# Redesigning a minibinder against a DUF3795 domain-containing protein

The target, a DUF3795 domain-containing protein: MNVTIALKAKIMSIKEIGCCGAYCKTCKPFNTGTCKGCKLGYDTGERDLSKARCKIKVCCIGRGYDSCADCSEIEICSVINEFYDKNGYKYGKYRQAIEFIRENGYEEFLKIADNWTNAYGKYK

The starting minibinder: NPALYDTPAGERLERRLDQVEDAYYRLKLRRRRSGDEGLDAELRRLDRDRRRLERTIDRLSRRVLSEAERDAAIEEFLAGFEADVAAQ

Modelled complex:
Amino acid sequence: MNVTIALKAKIMSIKEIGCCGAYCKTCKPFNTGTCKGCKLGYDTGERDLSKARCKIKVCCIGRGYDSCADCSEIEICSVINEFYDKNGYKYGKYRQAIEFIRENGYEEFLKIADNWTNAYGKYK
Amino acid sequence: NPALYDTPAGERLERRLDQVEDAYYRLKLRRRRSGDEGLDAELRRLDRDRRRLERTIDRLSRRVLSEAERDAAIEEFLAGFEADVAAQ
């Protein structure tokens, strides 16, 4: 695989990280066609961001971030923190993903998450 | 805390959810492709089981329990869950 193909693959893998920390590439709904993914299709105009229902993706994509891990205001953001406080095991896992990315970077996250069988997983 | 499921009991619970999720989403895809309404009863059953597992994992991950208390609760839940599934 040449350098250009490898670089494009890395850029595409980052686009498969959801703004909230869900990993679309290994997500069962995404891989079975139930979900179109968090960020895919907006940069090409295939999907219309003005019609998105998720406040997190509207803010994140609108600011040009790859995820909420890029936001300096995440600690005081009511939108993202209310989302993480929802009832459901997965929301804590999404918070953990964003915290991991903030601490370790996207590349380290992808090395771990590519082995998952769900939109979340273990870091050991 | 997400790290609380790194014990054998926790791994069994997570694996069971993964198994039911796989079955559910694969059947959902087959239902969509075939249009076969005969699959709807099994889909409802898998969806119910999936949600029960998710709610249990969520509840146990949020409670302040010792590792031993949580593992015992997981084993008790799984025994009941499997008995219920076998009775279906």

Nothing here was measured in a lab, and all structures and binding effects are computational predictions.

## Round 1: A3N, D6Q and R15A

The binder's Ala3 and Arg15 had no steady hold on the target, and Asp6 only grazed the target's Lys122. Together, the swaps were predicted to be advantageous, and the design became the baseline. None of the new residues made a lasting contact, but the binder's Glu21 and Glu54 gained salt bridges to the target's Lys90. Any benefit was probably indirect.

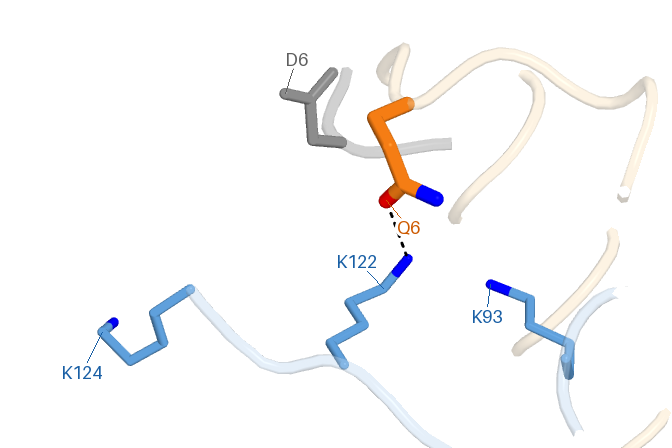
D6Q with target Lys93, Lys122 and Lys124, showing the old side chain in gray, the new one in orange and target residues in blue. Only one of the repeated predictions is pictured each time, with dashes for its possible hydrogen bonds; the text follows the consensus of the predictions, so the two can differ.

## Round 2: E14I and D22I

In the binder's first helix, Glu14 hydrogen-bonded to the target's Tyr89 and formed salt bridges with its Lys93 and Lys122, while Asp22 paired with target Lys28. The double swap was expected to hurt, so the baseline stayed. Ile14 merely brushed Tyr89, and Ile22 lay against Lys28 without a salt bridge. Stripping negative charge from a lysine-rich surface was the likely cost.

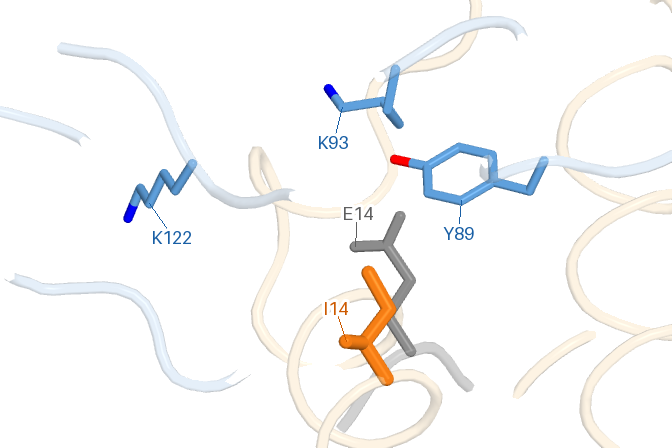
E14I with target Tyr89, Lys93 and Lys122.

## Round 3: D18G and E54R

Asp18, in the first helix, formed a salt bridge with target Lys28 and a hydrogen bond with Thr117. Glu54, in the second, paired with target Lys90. This variant was expected to be a much weaker binder and was dropped. Gly18 lost both bonds, and Arg54 put a positive charge beside Lys90. Repulsion, lost pairing and glycine's tendency to loosen helices could all have contributed.

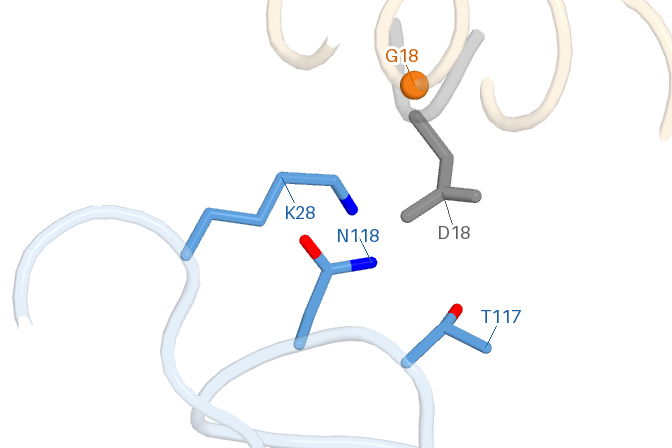
D18G with target Lys28, Thr117 and Asn118.

## Round 4: E11W and D18Y

The binder's Glu11 lightly touched target Lys122, and Asp18 held Lys28 and Thr117. Replacing both with aromatics was predicted to be severely damaging, and neither was kept. The binder could not be placed on the target with confidence, leaving no contacts to explain the result.

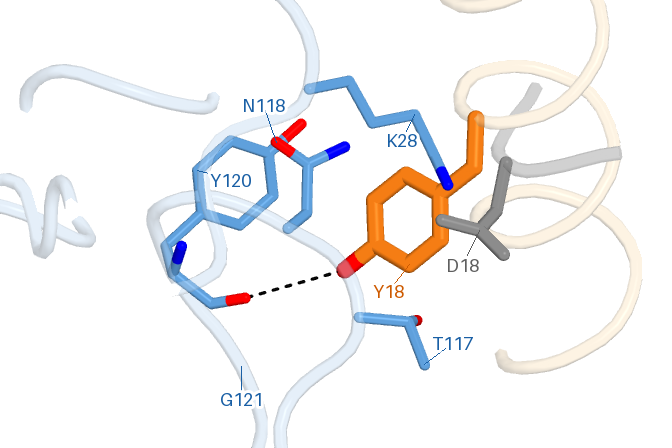
D18Y with target Lys28, Thr117, Asn118, Tyr120 and Gly121.

## Round 5: Y5F and I57M

Tyr5, in the binder's opening loop, had no consistent contact in the baseline, while Ile57 in the second helix rested on target Tyr89. The pair was expected to help and was carried forward. Both Phe5 and Met57 packed against Tyr89, suggesting that its ring favors nonpolar neighbors, though neither swap was tested alone.

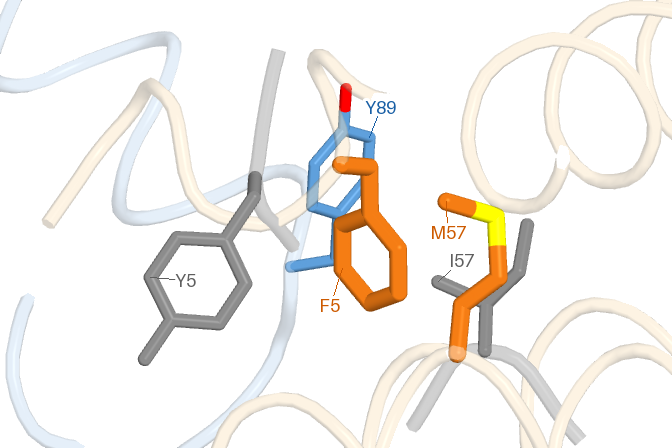
I57M and Y5F with target Tyr89.

## Round 6: E21M

The binder's Glu21 lay against target Lys28, paired with Lys90 and hydrogen-bonded to Asn118. With methionine there, the design was expected to be a weaker binder, and the glutamate stayed. Met21 packed on Lys28 and Asn118 but made neither polar bond, and Glu54 also let go of Lys90. Packing alone apparently could not replace the carboxylate.

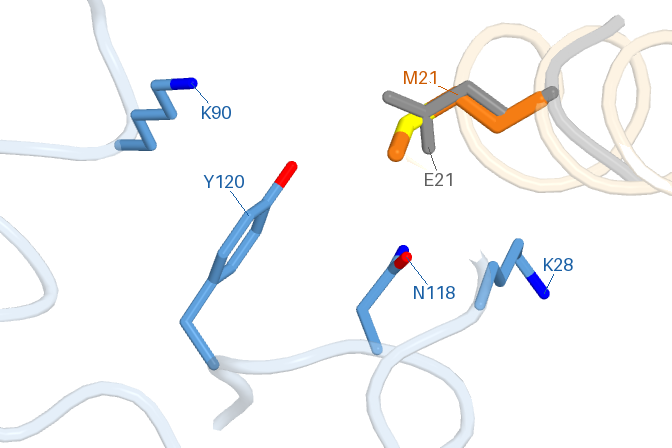
E21M with target Lys28, Lys90, Asn118 and Tyr120.

## Round 7: D18N

This swap kept the shape of the binder's Asp18 but removed the charge that paired it with target Lys28. It was predicted to be damaging and was set aside. Asn18 hydrogen-bonded to Lys28, Thr117 and Asn118, yet the salt bridge was gone, as were those to Lys90. Charge seemed to matter more than hydrogen bonding here, consistent with the glycine and tyrosine variants.

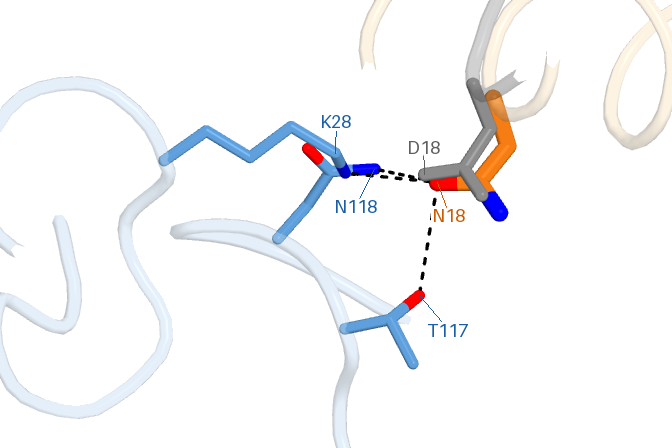
D18N with target Lys28, Thr117 and Asn118.

## Round 8: E11D and R32I

The binder's Glu11 by now paired with target Lys122, and its Arg32 hydrogen-bonded to the backbone of target Thr32. These swaps were expected to hurt badly, leaving the baseline unchanged. Asp11 kept its salt bridge, but Ile32 only skimmed target Thr34, and the bridges to Lys90 disappeared. Isoleucine's side chain cannot donate a hydrogen bond, making it the likelier suspect.

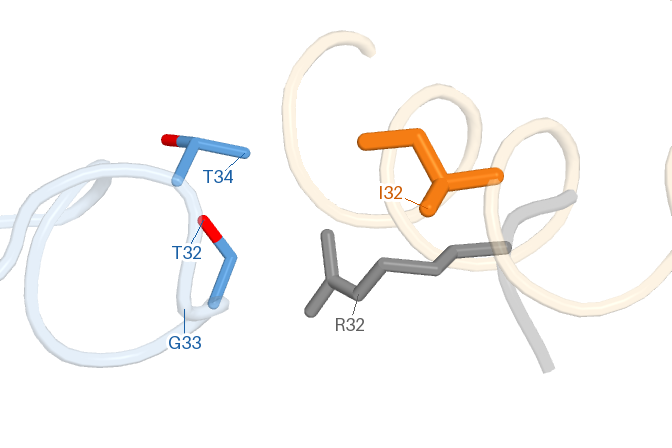
R32I with target Thr32, Gly33 and Thr34.

## Round 9: L29F and D58V

The binder's Leu29 leaned on target Thr32, while Asp58 sat against Gly88 and hydrogen-bonded to the backbone of Tyr89. The combination was predicted to be highly damaging and was discarded. Both new residues kept the packing, but Val58 lost the hydrogen bond. That may have left the target's backbone without a polar partner, although phenylalanine's bulk could also have mattered.

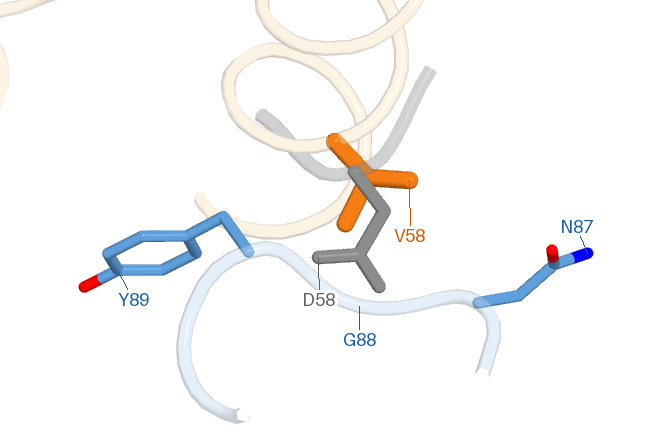
D58V with target Asn87, Gly88 and Tyr89.

## Round 10: S61T

Ser61, in the binder's second helix, made only glancing contact with target Tyr89. The threonine version was expected to be a stronger binder and became the baseline. Thr61 packed against both Gly88 and Tyr89, its extra methyl group probably filling a small gap. The gain came even though the binder's Asp22 lost its salt bridge to Lys28.

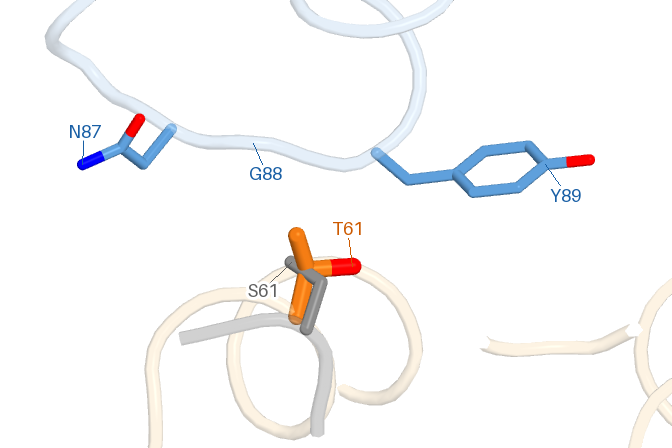
S61T with target Asn87, Gly88 and Tyr89.

## Round 11: L17N and Y25L

In the first helix, Leu17 just reached target Tyr120, and Tyr25 spread across target Lys28, Pro29, Thr32 and Thr34. A much weaker binder was predicted, so both swaps were dropped. Asn17 stayed marginal, while Leu25 covered only Lys28 and Pro29, and the binder's Leu29 slipped off Thr32. Leucine was probably too small for this patch, and asparagine may have weakened the helix.

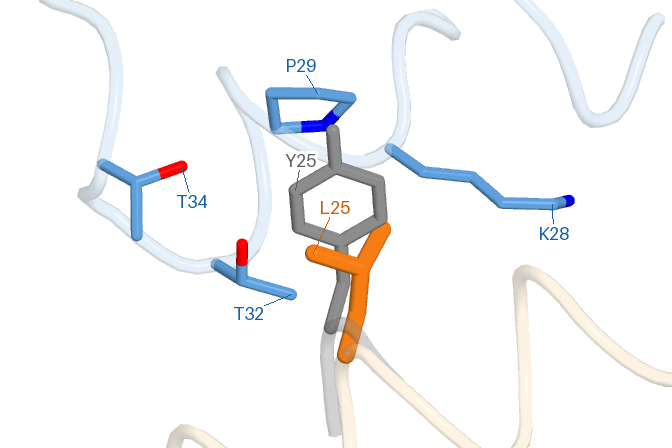
Y25L with target Lys28, Pro29, Thr32 and Thr34.

## Round 12: D22M and R62A

The binder's Asp22 rested against target Lys28, and Arg62 packed on Asn87 while hydrogen-bonding to the backbone of Lys86. The changes were expected to hurt and were not adopted. Both replacements kept the packing, but Ala62 could not make the hydrogen bond. That loss, or the missing negative charge near Lys28, could explain the result.

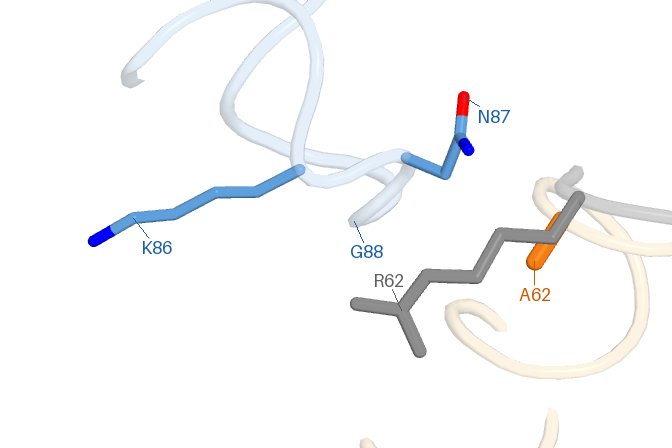
R62A with target Lys86, Asn87 and Gly88.

## Round 13: Q6D and L17F

The binder's Gln6 had no stable partner, and Leu17 still only brushed target Tyr120. Restoring the original aspartate and adding phenylalanine was predicted to be advantageous, giving a new baseline. Asp6 took over the salt bridge to target Lys122 from Glu11, and Phe17 packed against Lys90, plausibly along its hydrocarbon stem. Either could account for the gain.

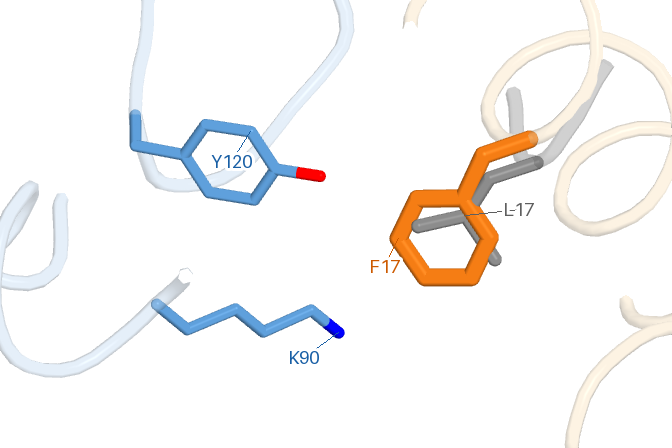
L17F with target Lys90 and Tyr120.

## Round 14: R26Q and K28N

The binder's Arg26 and its own Lys28 grazed the target's Thr32 and Thr34, respectively. These swaps were predicted to be tolerated, with no real gain, so the baseline stood. Gln26 and Asn28 made the same faint contacts, suggesting that both positions contributed little.

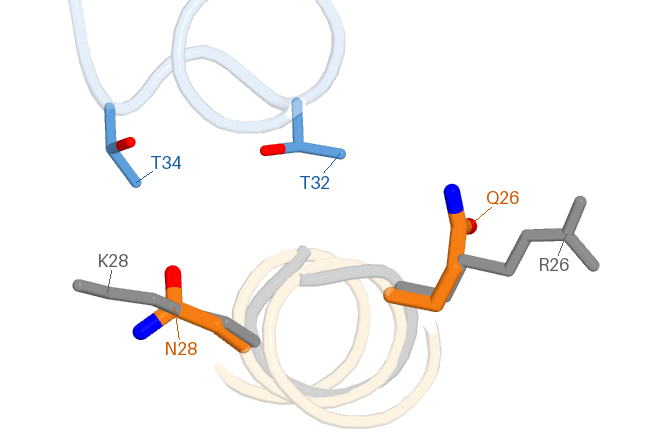
R26Q and K28N with target Thr32 and Thr34.

## Round 15: N3T, E14D and M57Y

The binder's Asn3 lightly touched target Gln96, Glu14 engaged Tyr89, Lys93 and Lys122, and Met57 packed on Tyr89. The trio was expected to hurt greatly and was rejected. Thr3 made no steady contact and Tyr57 stayed on Tyr89, but Asp14 retained only a faint touch on Lys122. Aspartate has glutamate's charge but was probably too short, though the other swaps may share the blame.

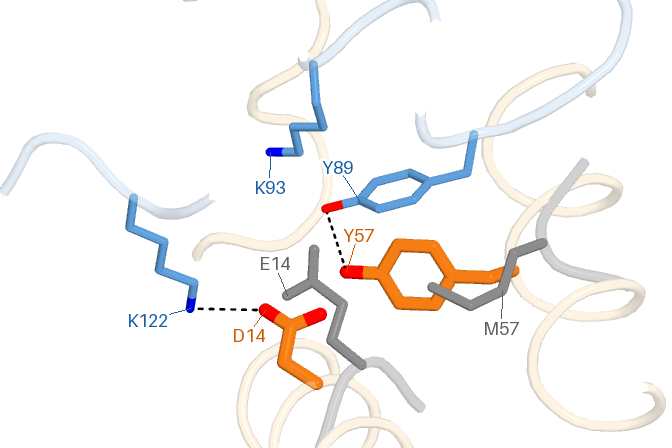
E14D and M57Y with target Tyr89, Lys93 and Lys122.

## Round 16: P2D

Near the binder's N-terminus, Pro2 packed on target Gln96 and made a backbone hydrogen bond to Lys93. This single swap was predicted to be very damaging, and proline stayed. Asp2 had no lasting contact, and the binder's Phe17 and Glu21 lost their hold on Lys90. Proline's rigidity may have kept the loop in place.

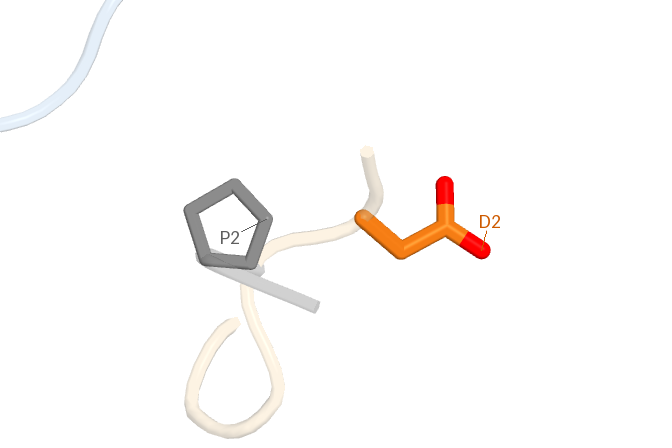
P2D, with the old binder overlaid on the new pose and no target residue near enough to draw.

## What this target wants

The best design came from round 13, carrying A3N, Y5F, R15A, L17F, I57M and S61T. It had a confidently modelled interface and was expected to be a much stronger binder than the start.

Its sequence: NPNLFDTPAGERLEARFDQVEDAYYRLKLRRRRSGDEGLDAELRRLDRDRRRLERTMDRLTRRVLSEAERDAAIEEFLAGFEADVAAQ

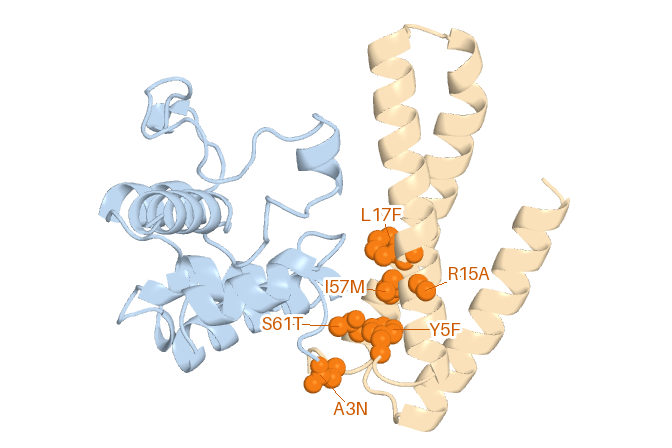
The final complex, with the target in pale blue, the binder in pale orange and side chains that differ from the start as orange spheres.

The predictions favored acidic binder residues facing the target's lysines: Asp18 at Lys28, Glu21 and Glu54 at Lys90, and Glu14 reaching Lys93 and Lys122. They also favored close packing, with Phe5, Met57 and Thr61 around target Tyr89, Phe17 on Lys90, and the broad ring of Tyr25 over Lys28, Pro29 and Thr32. The binder's Arg32, Asp58 and Arg62 supplied hydrogen bonds to the target's backbone, and Pro2 held the opening loop against it.

Single swaps gave the clearest support to Pro2, Asp18, Glu21 and Thr61, while the other preferences were inferred from combined swaps. The predictions argued against neutralizing the key acids, placing positive charge near target Lys90, shortening Glu14 or Tyr25, removing the backbone-bonding side chains, or replacing Pro2 with aspartate.